Reading the interface between a minibinder and a bacterial sulfurtransferase

Target, a sulfurtransferase from Pseudomonadota (possibly one domain of it): MSEKKLMDFVAEARKNVKEIAPADLAEKMENGEDWLVVDVREPYEFEKMHAPNSILVPRGLLEGAADPNTPHRIDALVNAREKPVAVMCATGGRAAMSVQRLQDMGFTNVVNIAGGIKSWEGEDLPVESGAYTGPLP

Starting binder, 92 residues: MLSISGLSPEEKKEFYKKYMKLRRYFREVLSEAQENGENSPETLKEILKRLKEFIAKVADTELLRKYGRRALAKMFERYFPDQSELLKEVFV

In silico complex, binder last:
Amino acid sequence: MSEKKLMDFVAEARKNVKEIAPADLAEKMENGEDWLVVDVREPYEFEKMHAPNSILVPRGLLEGAADPNTPHRIDALVNAREKPVAVMCATGGRAAMSVQRLQDMGFTNVVNIAGGIKSWEGEDLPVESGAYTGPLP
Amino acid sequence: MLSISGLSPEEKKEFYKKYMKLRRYFREVLSEAQENGENSPETLKEILKRLKEFIAKVADTELLRKYGRRALAKMFERYFPDQSELLKEVFV
């Protein structure tokens, strides 16, 4: 069996990306560090529950959103190449793959939020609900 | 689910600031107690009372008090897992 399964992709991505625990990220932002939090889940997942002050860029649209030379660009993301960027998903798998893709695109300080929104909520960090109202790709 | 969605943008900013202050203090006090080998129920109850008082000092809304109490309970169980019954005695 040489065919890859979902967890093979996740495992490969996690080898090559840095992670940050949700509580550590929350502390850094409180201490004044200018983090961009990118949620790569789908709109319906974001609407049910998300971290405060995060932007929504679904994984399937990430490359177009991050490329300064496309009509789908999201300025906050394009301009974050040298900023600390933390990527959120449900449990960390999609985010790990997204971090790897952003690294390939020139992002120099991008990390995976370990355990995703599930761990964020499990650490009793604040959450919000409701549809994303910011720019979409 | 406890949520801050009902807060205004200004209220969310203050909530986040105060909540992280609570979590930071809980971690400092509990980790120091663990490193010092504290395992006396009397001492741990006094520590919990101290932290409960800190919630009252910092938290200006019922939502923040709820978040604070839940975070304290979970952190205490993490640092002192075999003494979780003390939470019932302090948070009557």

The site had two main parts. One was a target helix presenting Ala26, Glu27, Glu30 and Asn31. The other ran from a helix ending at Glu123 into a loop from Asp124 to Ser129, with Met49 and Pro52 nearby. This made an acidic surface with a nonpolar patch around Leu125, Pro126 and Val127. The binder met it with its N-terminal loop and its first and third helices.

All structures and outcomes here were computed, and none was confirmed by experiment. Each design was built on, and compared with, the best one so far, which I call the baseline.

The first design changed Arg27 to Tyr in the binder's first helix, where the arginine formed a salt bridge with target Glu27. Introducing tyrosine was predicted to lower the affinity. The new side chain could not be placed with confidence, but a neutral ring cannot replace a charge pair, which probably accounted for the loss.

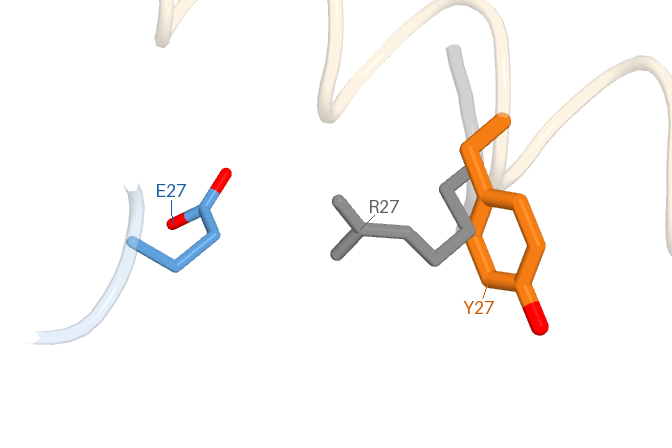
Arg27 to Tyr near target Glu27, with the old side chain in gray, the new one in orange and the target in blue. The close-ups each come from a single predicted structure, whose polar contacts are dashed; the text counts only contacts that most of the models share.

One turn back along that helix, Arg24 lay against target Glu27 and hydrogen-bonded to target Asn31. With Arg24 to Tyr, predicted binding deteriorated relative to the baseline. The model left the tyrosine's position uncertain. My reading is that a flexible, positive side chain suited this acidic stretch better than a rigid, neutral one.

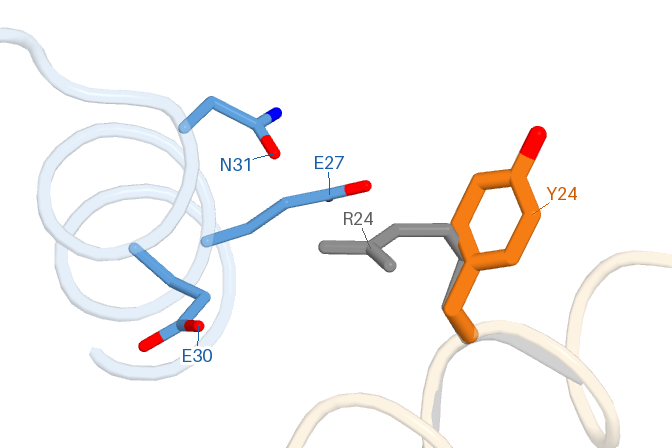
Arg24 to Tyr, shown with target Glu27, Glu30 and Asn31.

Arg24 to Leu put a purely nonpolar group in place of the same arginine. This variant was predicted to bind the target much worse. No reliable geometry emerged, though leucine has neither a hydrogen-bonding group for target Asn31 nor a charge to complement the glutamates.

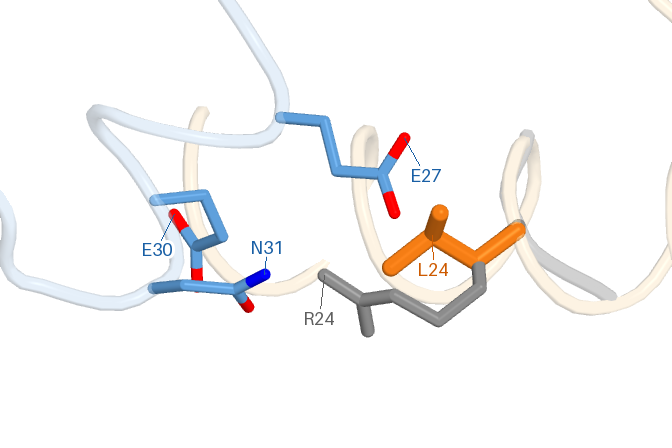
Arg24 to Leu alongside target Glu27, Glu30 and Asn31.

Next came Tyr19 to Arg, also in the first helix. The tyrosine rested on target Asp124 and Pro126 and hydrogen-bonded to the Asp124 backbone. Introducing arginine here sharply lowered the predicted affinity, and its contacts could not be trusted. Aromatic rings pack well against proline, so the fit of the ring likely mattered more than an extra positive charge, even beside an aspartate.

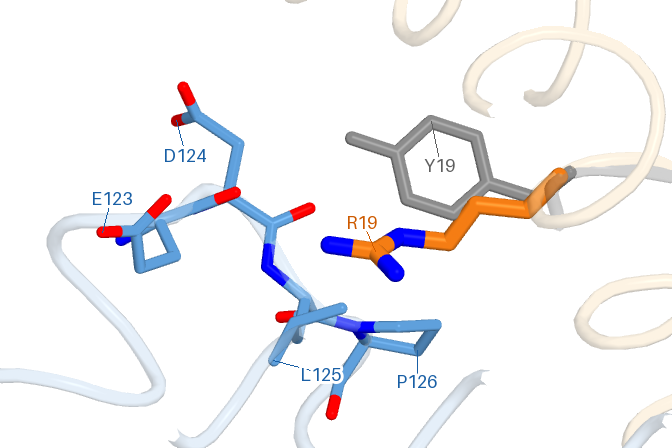
Tyr19 to Arg, with the variant laid onto the earlier pose beside target Glu123, Asp124, Leu125 and Pro126.

Arg24 to Asp reversed the charge of the binder residue that touched target Glu27 and Asn31. Computed binding fell far below the baseline. The pose was again uncertain, but a short carboxylate would be expected to reach Asn31 poorly and to be repelled by target Glu27 and Glu30.

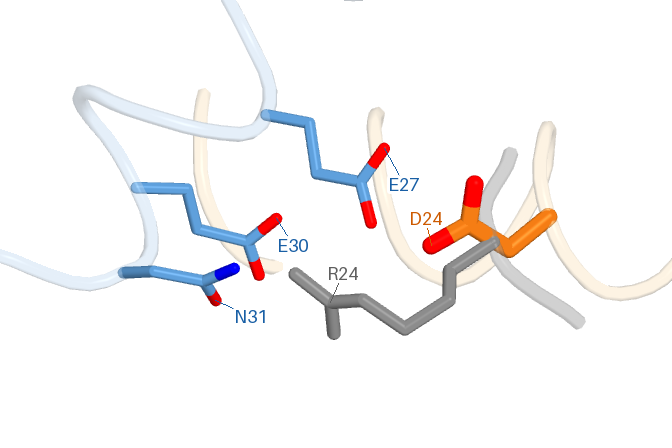
Arg24 to Asp, drawn with target Glu27, Glu30 and Asn31.

Arg24 to His offered those same two partners a small polar ring. The histidine variant was predicted to bind worse, with no dependable placement. Histidine is shorter than arginine and mostly uncharged at neutral pH. Like tyrosine, it cost less than leucine or aspartate, perhaps because both rings can still donate a hydrogen bond.

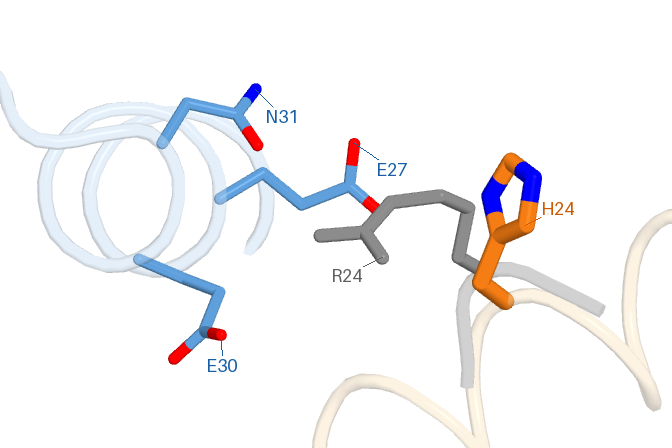
Arg24 to His near target Glu27, Glu30 and Asn31.

In the binder's N-terminal loop, Ile4 to Met altered a residue that packed against target Pro52, Pro126 and Glu128 and made a backbone hydrogen bond with Val127. Introducing methionine raised the predicted affinity, and this design became the baseline. Oddly, Met4 had no persistent target contact in this model. The binder shifted, so that its Tyr19 gained a hydrogen bond to the backbone of target Glu123 and its Tyr67 met target Asp124. Meanwhile binder Met1 and Ser3 lost their hold on the target. The benefit may have come from this repositioning.

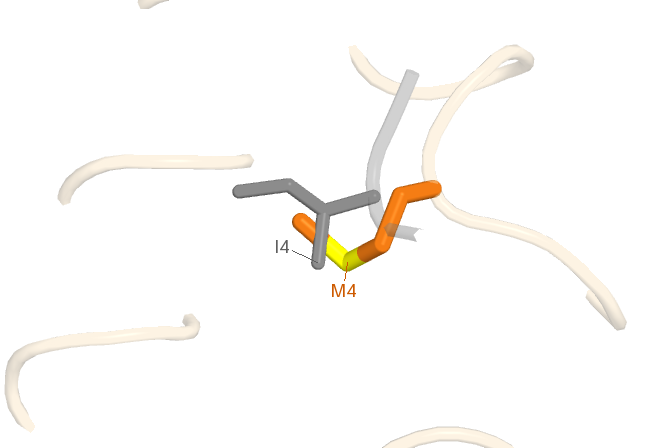
Ile4 to Met, with the old binder laid onto the new pose and no target residue close enough to draw.

On that baseline, Tyr16 in the first helix lay against target Leu125 and Pro126, and the next substitution was Tyr16 to Trp. Predicted binding improved, so the tryptophan was carried forward with Met4. The pose moved again, and Trp16 touched target Ala26, Glu30, Trp120 and Pro126. The larger ring plausibly bridged the two parts of the site more fully. Binder Met1 also settled against target Met49, Glu121 and Val127, while Tyr19 gave up its bond to target Glu123 and Met20 left target Leu125.

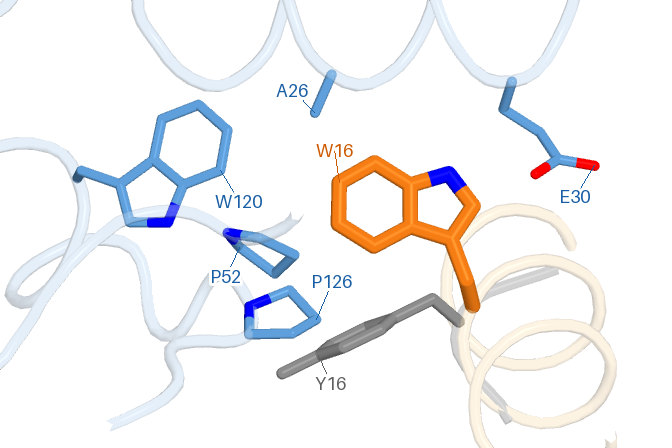
Tyr16 to Trp, with the old binder laid onto the new pose among target Ala26, Glu30, Pro52, Trp120 and Pro126.

Tyr79 to Ile changed a residue in the binder's third helix that had no lasting contact with the target. The variant was predicted to bind far worse. Ile79 made no contact either, while binder Arg70 stopped packing on target Asp124 and Met20 regained target Leu125. Those small changes hardly explained the drop. The tyrosine may have supported the binder's own fold.

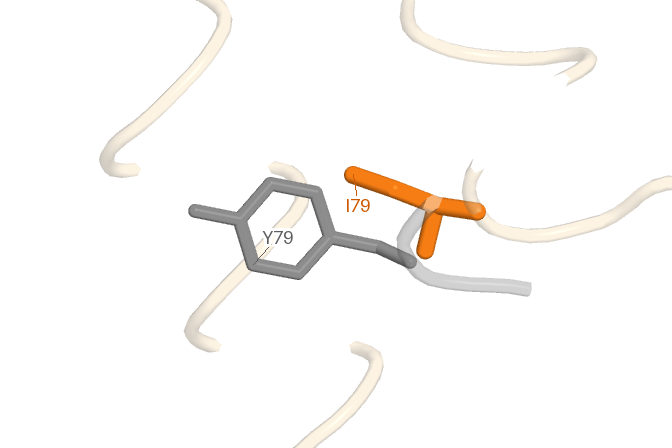
Tyr79 to Ile, with no target residue near enough to show.

Glu77 to Lys reversed a charge in the same helix, again at a position that did not engage the target. Introducing lysine left the predicted affinity about the same, and the baseline stayed. Lys77 found no partner, so the added charge apparently had little to act on. Binder Arg70 lost its packing on target Asp124 here too, which argued against that loss alone explaining the previous result.

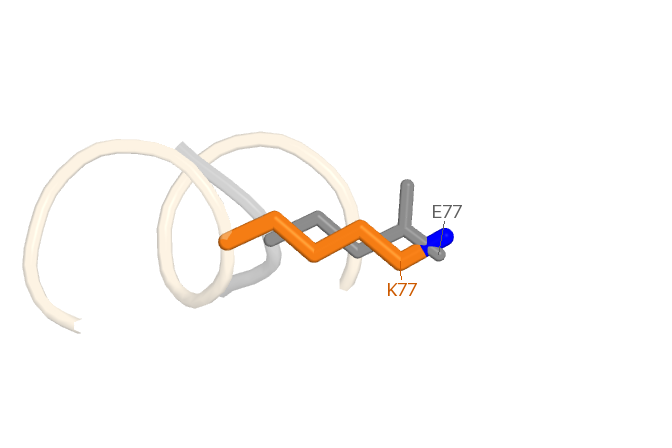
Glu77 to Lys, with no target residue in drawing range.

Arg24 to Tyr was then tried on the baseline carrying Met4 and Trp16, where the arginine's only contact was its hydrogen bond to target Asn31. Modelled binding deteriorated. This time the tyrosine could be placed, lying against target Glu27 without the bond to Asn31. Packing alone did not seem to make up for arginine's charge and polar reach.

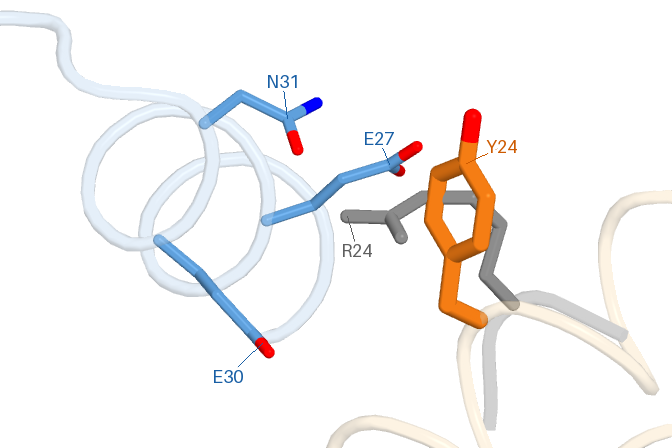
Arg24 to Tyr in the later baseline, with target Glu27, Glu30 and Asn31.

Met1 to Val shortened the binder's first residue, which spanned target Met49, Glu121 and Val127. The valine variant was predicted to bind much worse. Val1 reached only Met49, and the neighboring binder residues loosened too: Leu2 left target Pro126, Met4 left target Pro52, and Ser5 lost its bond to the backbone of target Ser129. Binder Tyr19 and Met20 picked up target Leu125, evidently without compensating. The long methionine probably anchored the whole loop.

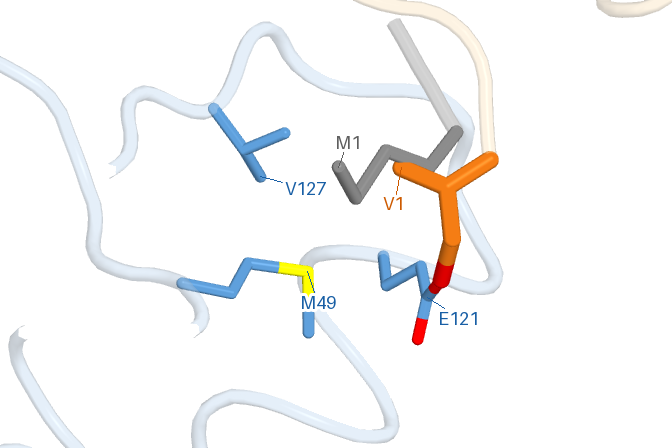
Met1 to Val beside target Met49, Glu121 and Val127.

Further along that loop, Ser5 hydrogen-bonded to both the backbone and the side chain of target Ser129, and the substitution was Ser5 to Asp. Introducing aspartate greatly raised the predicted affinity, giving a new baseline. Asp5 kept both bonds and added packing against target Glu128 and Ser129, while binder Arg24 returned to target Glu27. A carboxylate is a strong hydrogen-bond acceptor and may have held this end of the loop more firmly. Overall charge would have been a poor guide, since the target was already acidic here.

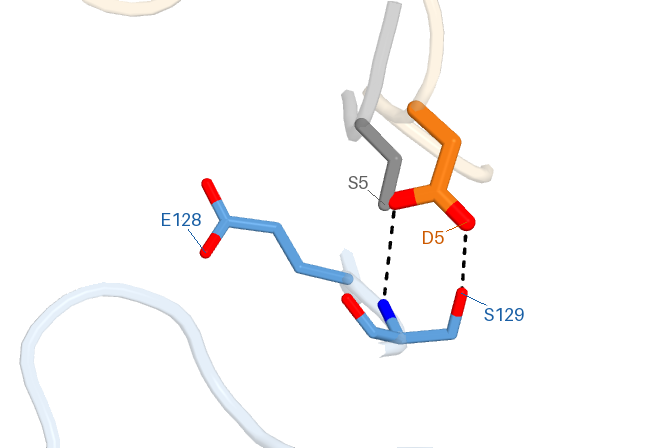
Ser5 to Asp next to target Glu128 and Ser129.

Arg27 to Thr revisited the binder's salt bridge to target Glu27. Predicted binding deteriorated steeply against the new baseline. Thr27 made no stable contact, presumably being too short and lacking a charge. Taken with the tyrosine result, this pointed to the salt bridge as the position's real contribution.

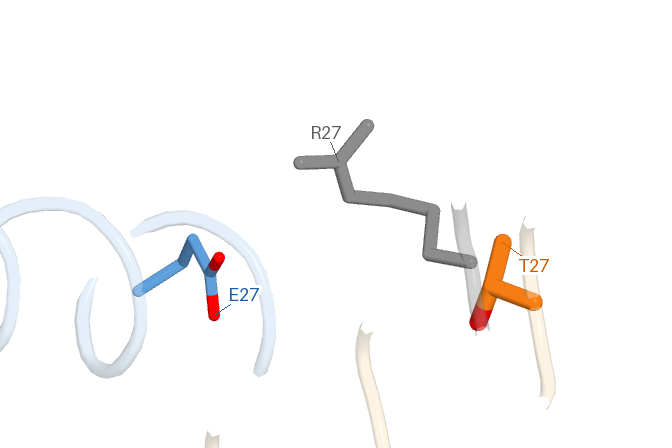
Arg27 to Thr opposite target Glu27.

Ala33 to Ile enlarged a residue further along the first helix, clear of the target. The variant was predicted to bind about as well and was not kept. Ile33 also stayed out of contact, so the extra bulk seemed to be tolerated without adding anything.

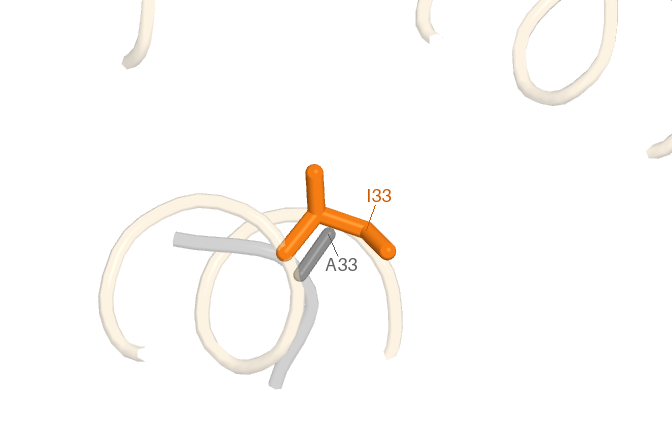
Ala33 to Ile, with no target residue close enough to appear.

Ala71 to Gln enlarged another residue with no regular target contact, this one in the third helix between the binder's Arg70 and Lys74. Introducing glutamine lowered the predicted affinity. Gln71 did not engage the target, but the pose shifted. Binder Leu2 lost target Asp124 and Pro126, Met1 traded target Glu121 for Ser129, and Trp16 gained target Val127 and Glu128. The larger side chain may have disturbed how the binder's helices sat on the site.

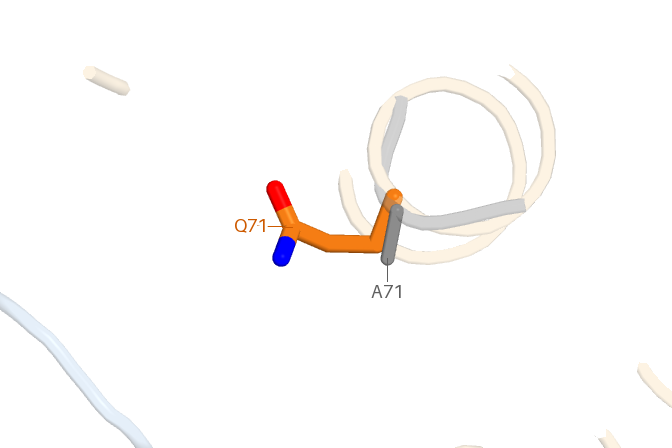
Ala71 to Gln, with the old binder laid onto the new pose and no target residue near enough to draw.

Arg65 to Lys kept the positive charge at another third-helix position that did not bear on the target. Computed binding dropped far below the baseline. Lys65 made no target contact, while binder Arg24 slipped off target Glu27 and Met20 gained target Leu125. These contacts did not explain so large an effect from so conservative a change.

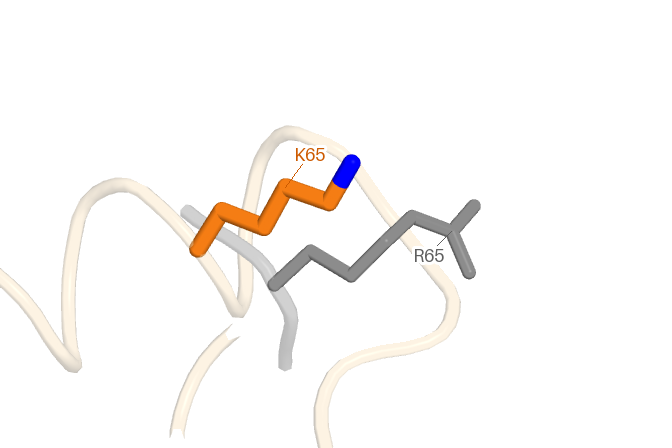
Arg65 to Lys, with no target residue within drawing distance.

The best design overall carried Ile4 to Met, Tyr16 to Trp and Ser5 to Asp. It was predicted to bind far better than the start, with a confidently modelled interface in which Met4 did pack on target Pro52, Pro126 and Glu128.

Final binder: MLSMDGLSPEEKKEFWKKYMKLRRYFREVLSEAQENGENSPETLKEILKRLKEFIAKVADTELLRKYGRRALAKMFERYFPDQSELLKEVFV

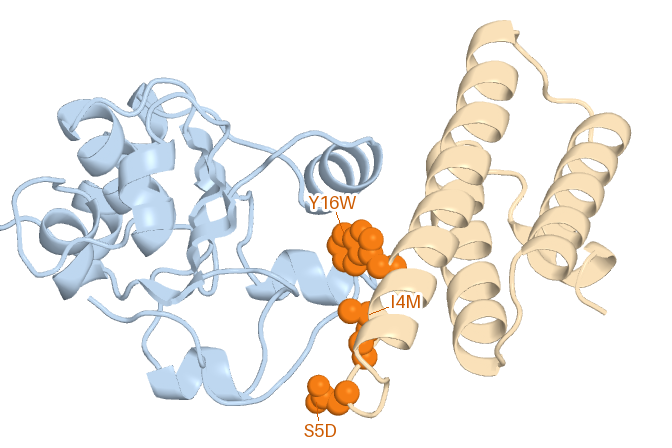
The whole final complex, with the target in pale blue, the binder in pale orange and the side chains that differ from the start as orange spheres.

For this target, the predictions favored an N-terminal loop lying along the target's own loop, with long, flexible methionines at binder positions 1 and 4, backbone hydrogen bonds from positions 2 and 4 to target Val127, and aspartate at 5 for target Ser129. In the center they favored aromatic rings around target Pro126: tryptophan at 16, which also reached Ala26, Glu30 and Trp120, and tyrosine at 19. At the edge they favored arginines at 24 and 27, facing target Asn31 and Glu27. Binder Lys12, Arg23, Arg70 and Lys74 supplied further salt bridges to target Glu128, Glu123 and Asp124, although none was tested by substitution.

The predictions argued against neutral or acidic replacements for the two edge arginines, shortening Met1, and trading the ring of Tyr19 for a charge. Adding positive charge or bulk away from the interface brought no modelled gain, and binder Arg65, Ala71 and Tyr79 appeared best left alone even though they made no steady contact with the target.